Student: The target is a Chlamydomonadales protein containing a HicB-like antitoxin domain: MQTGKKVADDMSQGSSSNYSSVEELRGRSYPVCLRKHIVDGIVSAIFPQFSFGIGSGESEEEALDDAAYILAIGLEDMVKGREEIPPPLDLDAAKVLMLDLGLSDKGVEESWAQVQVKPECLAKGT

The starting design is a 75-residue minibinder: SRLEEHLERTLEEMRRQGYPKRDYVEFLLNVYGDSEEQREALRRLIARAERTFPEAAEAAREVLAELERRAARRR

A model of the two together, with the target as the first chain:
Amino acid sequence: MQTGKKVADDMSQGSSSNYSSVEELRGRSYPVCLRKHIVDGIVSAIFPQFSFGIGSGESEEEALDDAAYILAIGLEDMVKGREEIPPPLDLDAAKVLMLDLGLSDKGVEESWAQVQVKPECLAKGT
Amino acid sequence: SRLEEHLERTLEEMRRQGYPKRDYVEFLLNVYGDSEEQREALRRLIARAERTFPEAAEAAREVLAELERRAARRR
């Protein structure tokens, strides 16, 4: 599992397979698990492949927008750290990784979506 | 900042999902680098979370200590 630790990963990841910018990843999509809490309707968007953040919102649309922002920021950090960027998993592989997290299913409605890499999200943080 | 707001929201969602403290540490290490600016941002996070989200504050202190050790080795 890729962790994104900058010091150790920089020393181990200086290969030619690294991307030079998030723009090179534009249009890629990564699977996210949407978890809607039945009690309050808050939706979380979790990337099973990455540990750099969880999107959230009061609707699926809001959570997915937040996840797109998180994806762009997280990938920019990995690119700047010279970490290898994994290709998107197919849905079955993503579900296996999600199960490995061991999160409770009580009171949660689960579904899946794809989130595109949108480099323009990086400008919104300024 | 927007980045700091995102980080706090993510920690809160990890709390809602029931992530153990070890995962908070991993998340924060993935996000915070070893610049002085980022260490100061982490100190601000600790101050904001200390009373209302002690698990996150504890994880952030552990990460800050690690980042300070890395910075000391660079000198």

What is the site like?

Tutor: The target offers a loop, S51 to I54, and hydrophobic side chains including I70, I73, L101 and L103. Its strands add polar R35, H37, S44 and S56, and its acidic residues include D40, D66 and E83. All structures and outcomes here are computed predictions, not measurements. Each round changes the incumbent, the best design so far.

Student: Is predicted binding preserved, improved, or reduced following G33->D?

Tutor: Preserved, more or less, and the start remains the incumbent. The starting design has no reliable placement on the target, and D33, in a binder loop, finds no consistent contact.

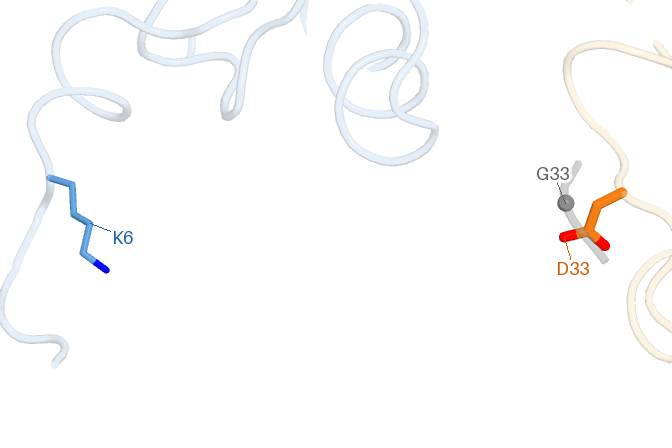
G33->D is shown with target K6, with the old side chain gray, the new one orange and target residues blue. In every panel, a dashed line is a polar contact in that particular model; the text goes by what most predictions agree on, which may be fewer bonds.

Student: Is the Q17->H variant expected to lose affinity?

Tutor: No, it gains predicted affinity and becomes the incumbent. The binder now has a defined placement, with H17, on its first helix, hydrogen bonding to target R35 and S44 and lying against target H37 and L103. A ring that offers both polar atoms and a flat face plausibly suits this mixed patch.

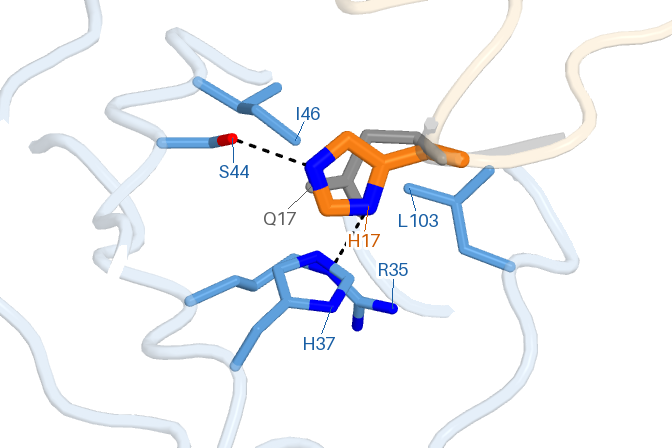
Q17->H is shown with target R35, H37, S44, I46 and L103.

Student: Tighter or looser modelled binding after T10->S?

Tutor: Looser, by prediction. In the first helix, T10 rests on target G53 and I54 and hydrogen bonds to the I54 backbone. Serine keeps the hydroxyl, yet placement becomes uncertain, which suggests that threonine's methyl group matters.

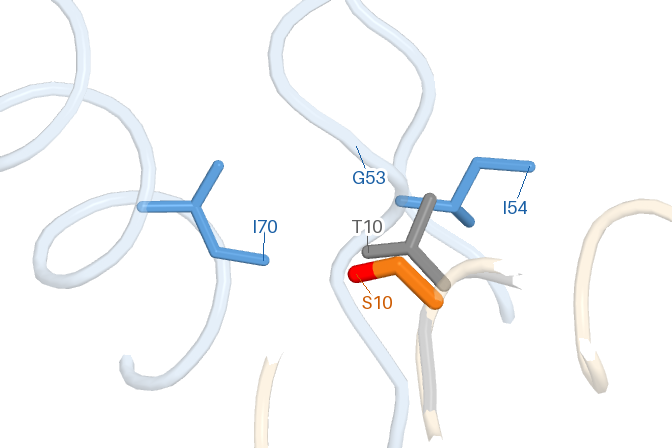
T10->S is shown with target G53, I54 and I70.

Student: Does R2->Y + R9->K + E13->V + H17->K compromise predicted recognition?

Tutor: Yes, severely. In the incumbent's first helix, R2 contacts target K124, R9 forms a salt bridge with target D66, and E13 and H17 both hydrogen bond to target S44. The variant has no dependable placement, and the blame cannot be assigned to one change.

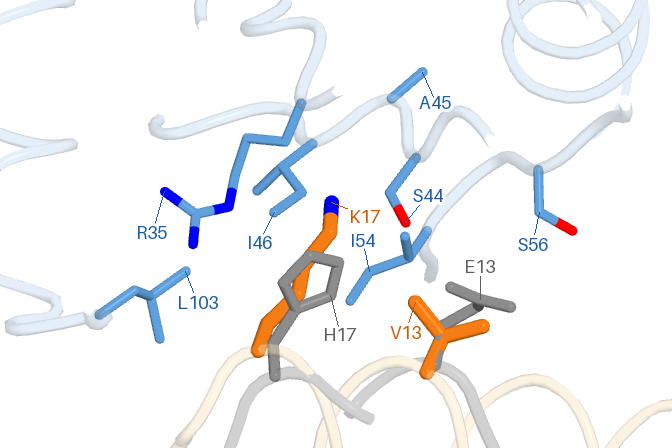
H17->K + E13->V is overlaid on the earlier pose with target R35, S44, I54, S56 and L103.

Student: Does R2->L + L3->F + H6->N + E13->R weaken or strengthen computed binding?

Tutor: It weakens it greatly, and the prediction no longer settles on a placement. Besides R2 and E13, this replaces binder L3, which grazes target Y69 and I73, and binder H6, which hydrogen bonds to target D66 and rests on Y69 and I70. Any of these could matter.

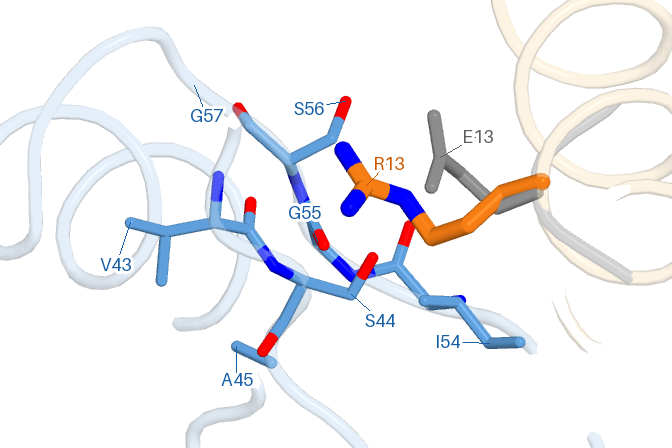
E13->R is overlaid on the earlier pose with target S44, I54 and S56.

Student: How would L3->R + N30->R + E37->S + A47->E change engagement with the target?

Tutor: It strengthens predicted engagement, and all four changes carry forward. Binder R3 lies against target I73 and pairs with D77. In the second helix, N30 only brushes target S51, whereas R30 leans on S51 and F52 and forms a salt bridge with E83. Binder H17 also gains a hydrogen bond to target H37. The third-helix positions, 37 and 47, make no lasting contact before or after, so the arginines are the likelier contributors, though neither is isolated.

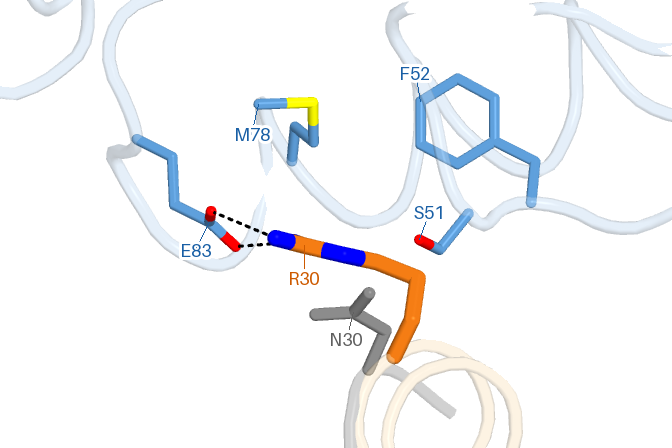
N30->R is shown with target S51, F52, M78 and E83.

Student: Is modelled binding preserved, improved, or reduced following M14->A?

Tutor: Sharply reduced in the prediction, with no reliable placement. Binder M14, in the first helix, only grazes target I54, so its contacts don't explain the loss. It may support the binder's own fold.

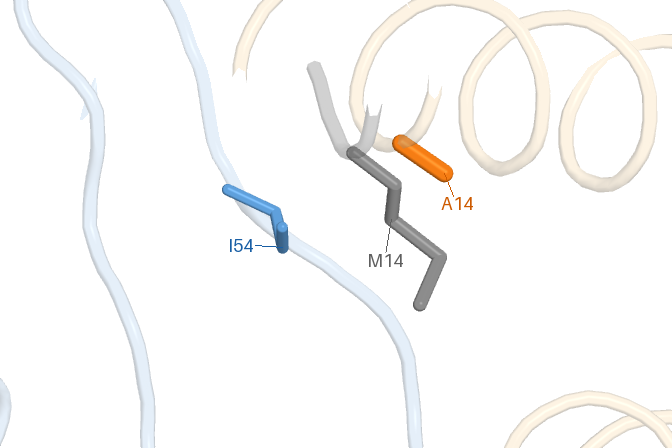
M14->A is overlaid on the earlier pose with target I54.

Student: Does the Y19->W + E26->Y variant lose predicted affinity?

Tutor: Yes, a great deal is predicted to be lost. Y19, in a binder loop, nestles against target I54, L101 and L103, while second-helix E26 skims target S51. The variant's placement is uncertain, perhaps because one or both larger rings fit poorly.

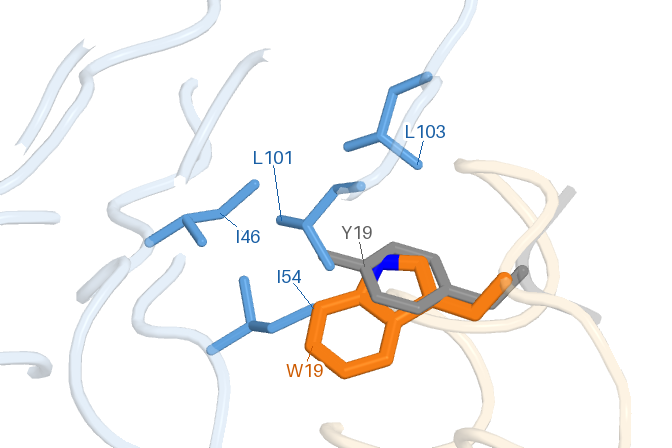
Y19->W is overlaid on the earlier pose with target I46, I54, L101 and L103.

Student: Tighter or looser computed binding after R3->L + H17->Q?

Tutor: Looser, as modelled. Both changes restore starting residues. Binder L3 loses the salt bridge to target D77 and hardly reaches I73. Binder Q17 keeps the hydrogen bonds to target R35, H37 and S44 but no longer sits against H37 or L103. Lost charge pairing, lost ring packing or both seem to outweigh a new hydrogen bond from binder R2 to target Y69.

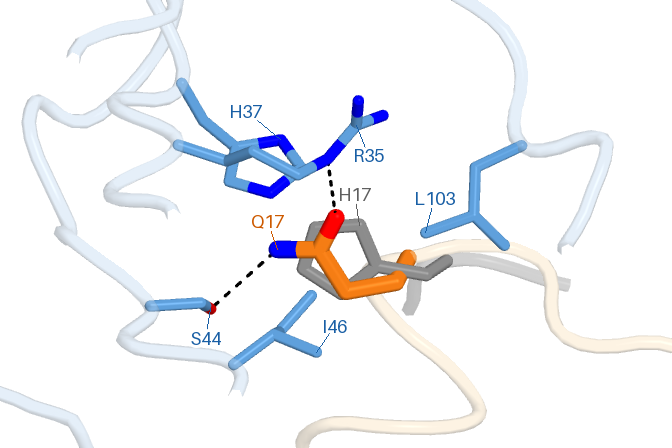
H17->Q is shown with target R35, H37, S44, I46 and L103.

Student: Does F27->L compromise modelled recognition?

Tutor: Yes, badly. F27, in the binder's second helix, lies on target F52 and G53, and with leucine no clear placement emerges. Glycine leaves the backbone accessible to a flat ring, so being hydrophobic may not be enough here.

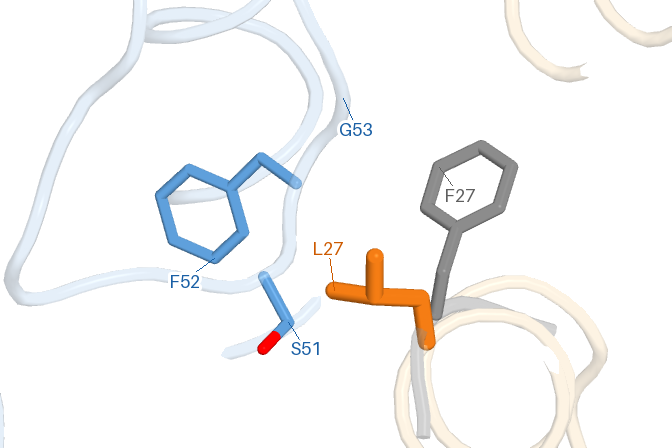
F27->L is overlaid on the earlier pose with target S51, F52 and G53.

Student: Is E13->R + Y19->Q predicted to weaken or strengthen binding?

Tutor: To weaken it, and the binder shifts. Its R13 reaches target S56 and G57 and pairs with E62, while Q19 trades tyrosine's hydrophobic contacts for a hydrogen bond to target S44. Binder P20 and D23 pick up target H37, and D23 pairs with target R35, but binder T10 loses its hold on G53 and I54. The new contacts apparently don't compensate for the old.

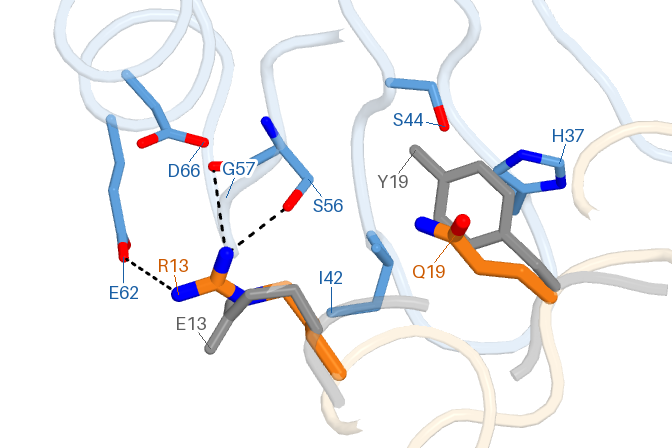
E13->R + Y19->Q is shown with target H37, S44, S56, G57 and E62, with the old binder overlaid on the new pose.

Student: How would R16->A + F27->V change engagement?

Tutor: It greatly weakens predicted engagement, leaving the placement unresolved. In the first helix, R16 rests on target H37 and I42 and forms a salt bridge with D40. That side chain and the F27 ring go in the same round, so their costs can't be separated.

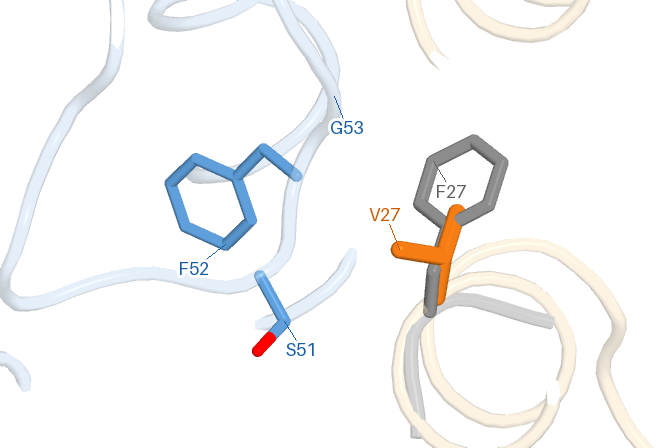
F27->V is overlaid on the earlier pose with target S51, F52 and G53.

Student: Is expected binding preserved, improved, or reduced following R2->A + Y19->A + E26->D + F27->W?

Tutor: Much reduced, by prediction, with no settled placement. The alanines remove side chains that meet target Y69 and the I54, L101 and L103 patch. Aspartate shortens the reach toward target S51, and tryptophan may be too bulky over F52 and G53, but no single cause is established.

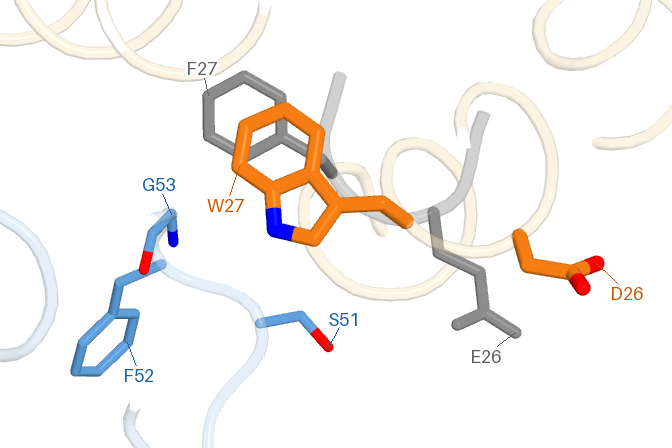
F27->W + E26->D is shown with target S51, F52 and G53.

Student: Does the R9->N + F27->I variant lose computed affinity?

Tutor: Yes, the predicted loss is large, and placement is again unreliable. Asparagine cannot reproduce binder R9's salt bridge to target D66, and isoleucine offers target F52 and G53 no ring. Given the leucine result, the latter could be enough.

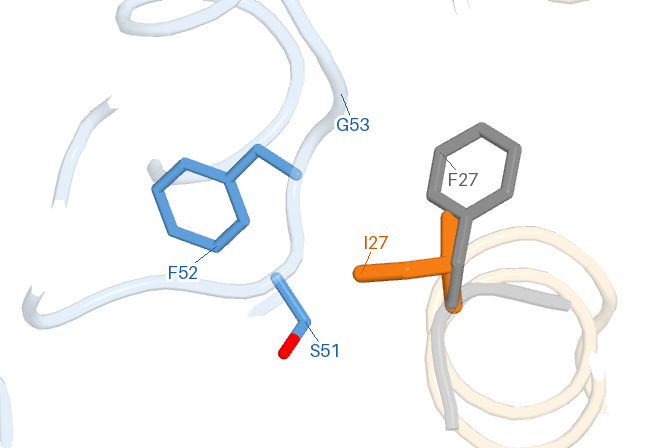
F27->I is overlaid on the earlier pose with target S51, F52 and G53.

Student: Tighter or looser predicted binding after F27->R?

Tutor: Far looser, as computed, with no convincing placement. A flexible, charged side chain seems a poor substitute for phenylalanine against target F52 and G53.

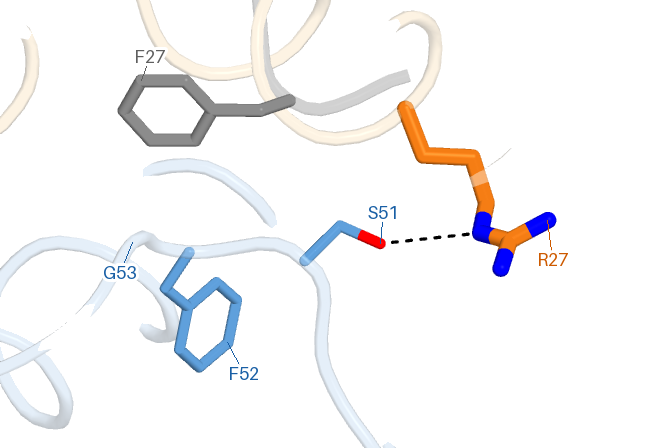
F27->R is shown with target S51, F52 and G53.

Student: Does E13->L + F53->D compromise predicted recognition?

Tutor: No, it improves greatly, and this becomes the incumbent. Binder E13 hydrogen bonds to target S44 and touches I54 and S56, whereas L13 simply rests on I54. Binder R2 gains a salt bridge with target D66, and binder D23 now meets target L101. Leucine may suit I54 better than a charge does. However, binder loop position 53 could act through the fold despite having no stable target contact, so the credit belongs to the pair.

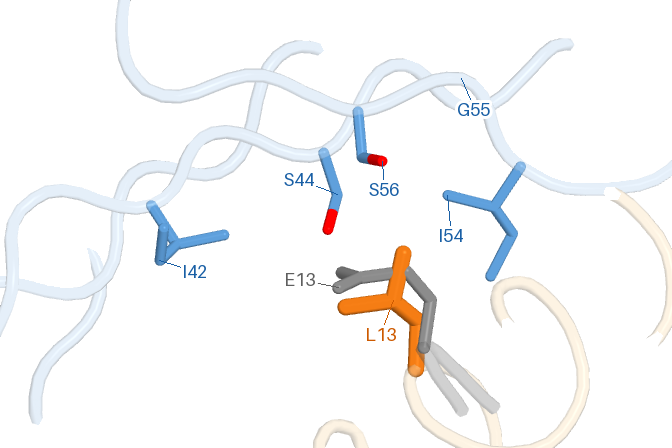
E13->L is shown with target I42, S44, I54, G55 and S56.

Student: On this incumbent, does M14->A weaken or strengthen modelled binding?

Tutor: It weakens predicted binding drastically, and the defined placement is lost. The light touch on target I54 still doesn't account for that, which fits a structural role for methionine.

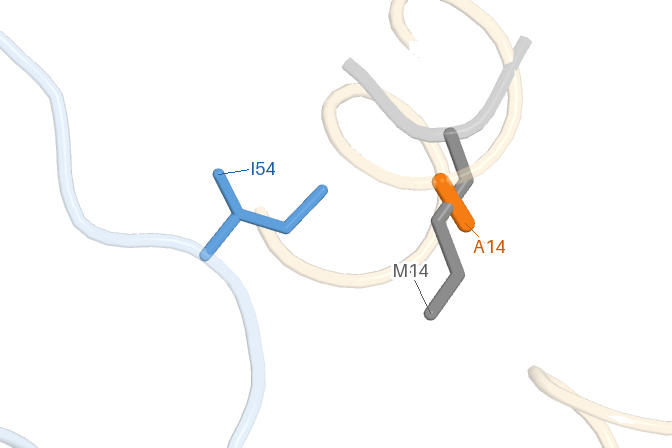
M14->A is overlaid on the earlier pose with target I54.

Student: How would T10->S + M14->A change engagement?

Tutor: It greatly weakens computed engagement, with no trustworthy placement. Both changes trim binder side chains next to target I54. M14->A alone already costs heavily, so this round says little more about serine.

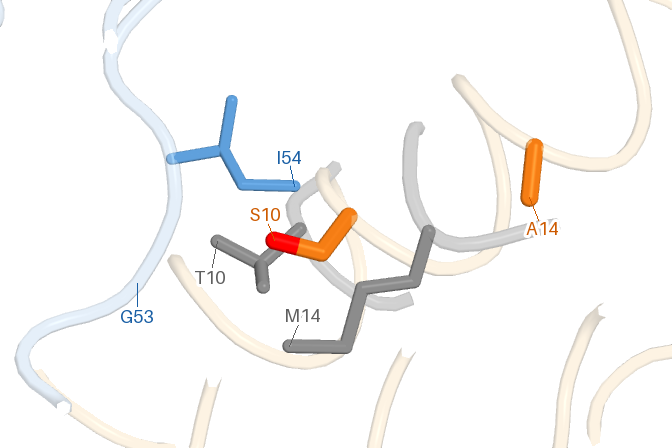
T10->S + M14->A is shown with target G53 and I54.

Student: Which design comes out best overall?

Tutor: The one carrying L3->R + E13->L + Q17->H + N30->R + E37->S + A47->E + F53->D. It is predicted to bind far better than the start, with a confidently modelled interface: SRREEHLERTLELMRRHGYPKRDYVEFLLRVYGDSESQREALRRLIERAERTDPEAAEAAREVLAELERRAARRR

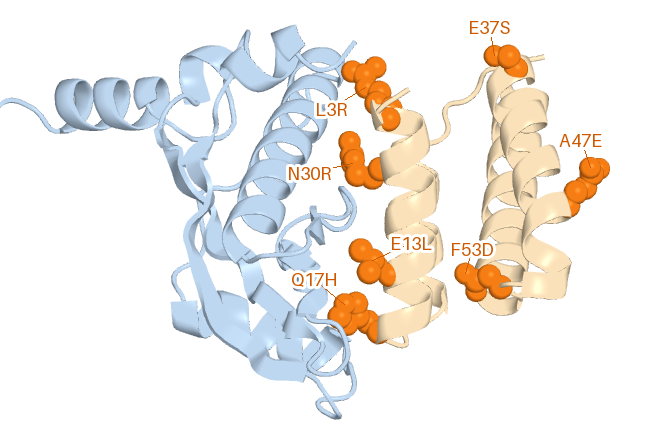
The final complex has the target in pale blue, the binder in pale orange and the side chains that differ from the start as orange spheres.

Student: What does this target want from a binder?

Tutor: The predictions favor close coverage of the target's S51 to I54 loop. That means phenylalanine at binder position 27 over F52 and G53, threonine at 10 bonding to the I54 backbone, and histidine at 6 bonding to the F52 backbone. Leucine at 13 and tyrosine at 19 cover I54, with the tyrosine extending to target L101 and L103, though both are judged only in combined changes. Histidine at 17 adds hydrogen bonds and packing around target R35, H37 and S44.

Around that core, the predictions favor arginines facing acidic residues: binder R2, R16 and R30 pair with target D66, D40 and E83 respectively, while binder R3 lies on target I73. They disfavor replacing binder F27, even with leucine, trimming T10 to serine, and cutting M14 to alanine, however little the methionine touches the target.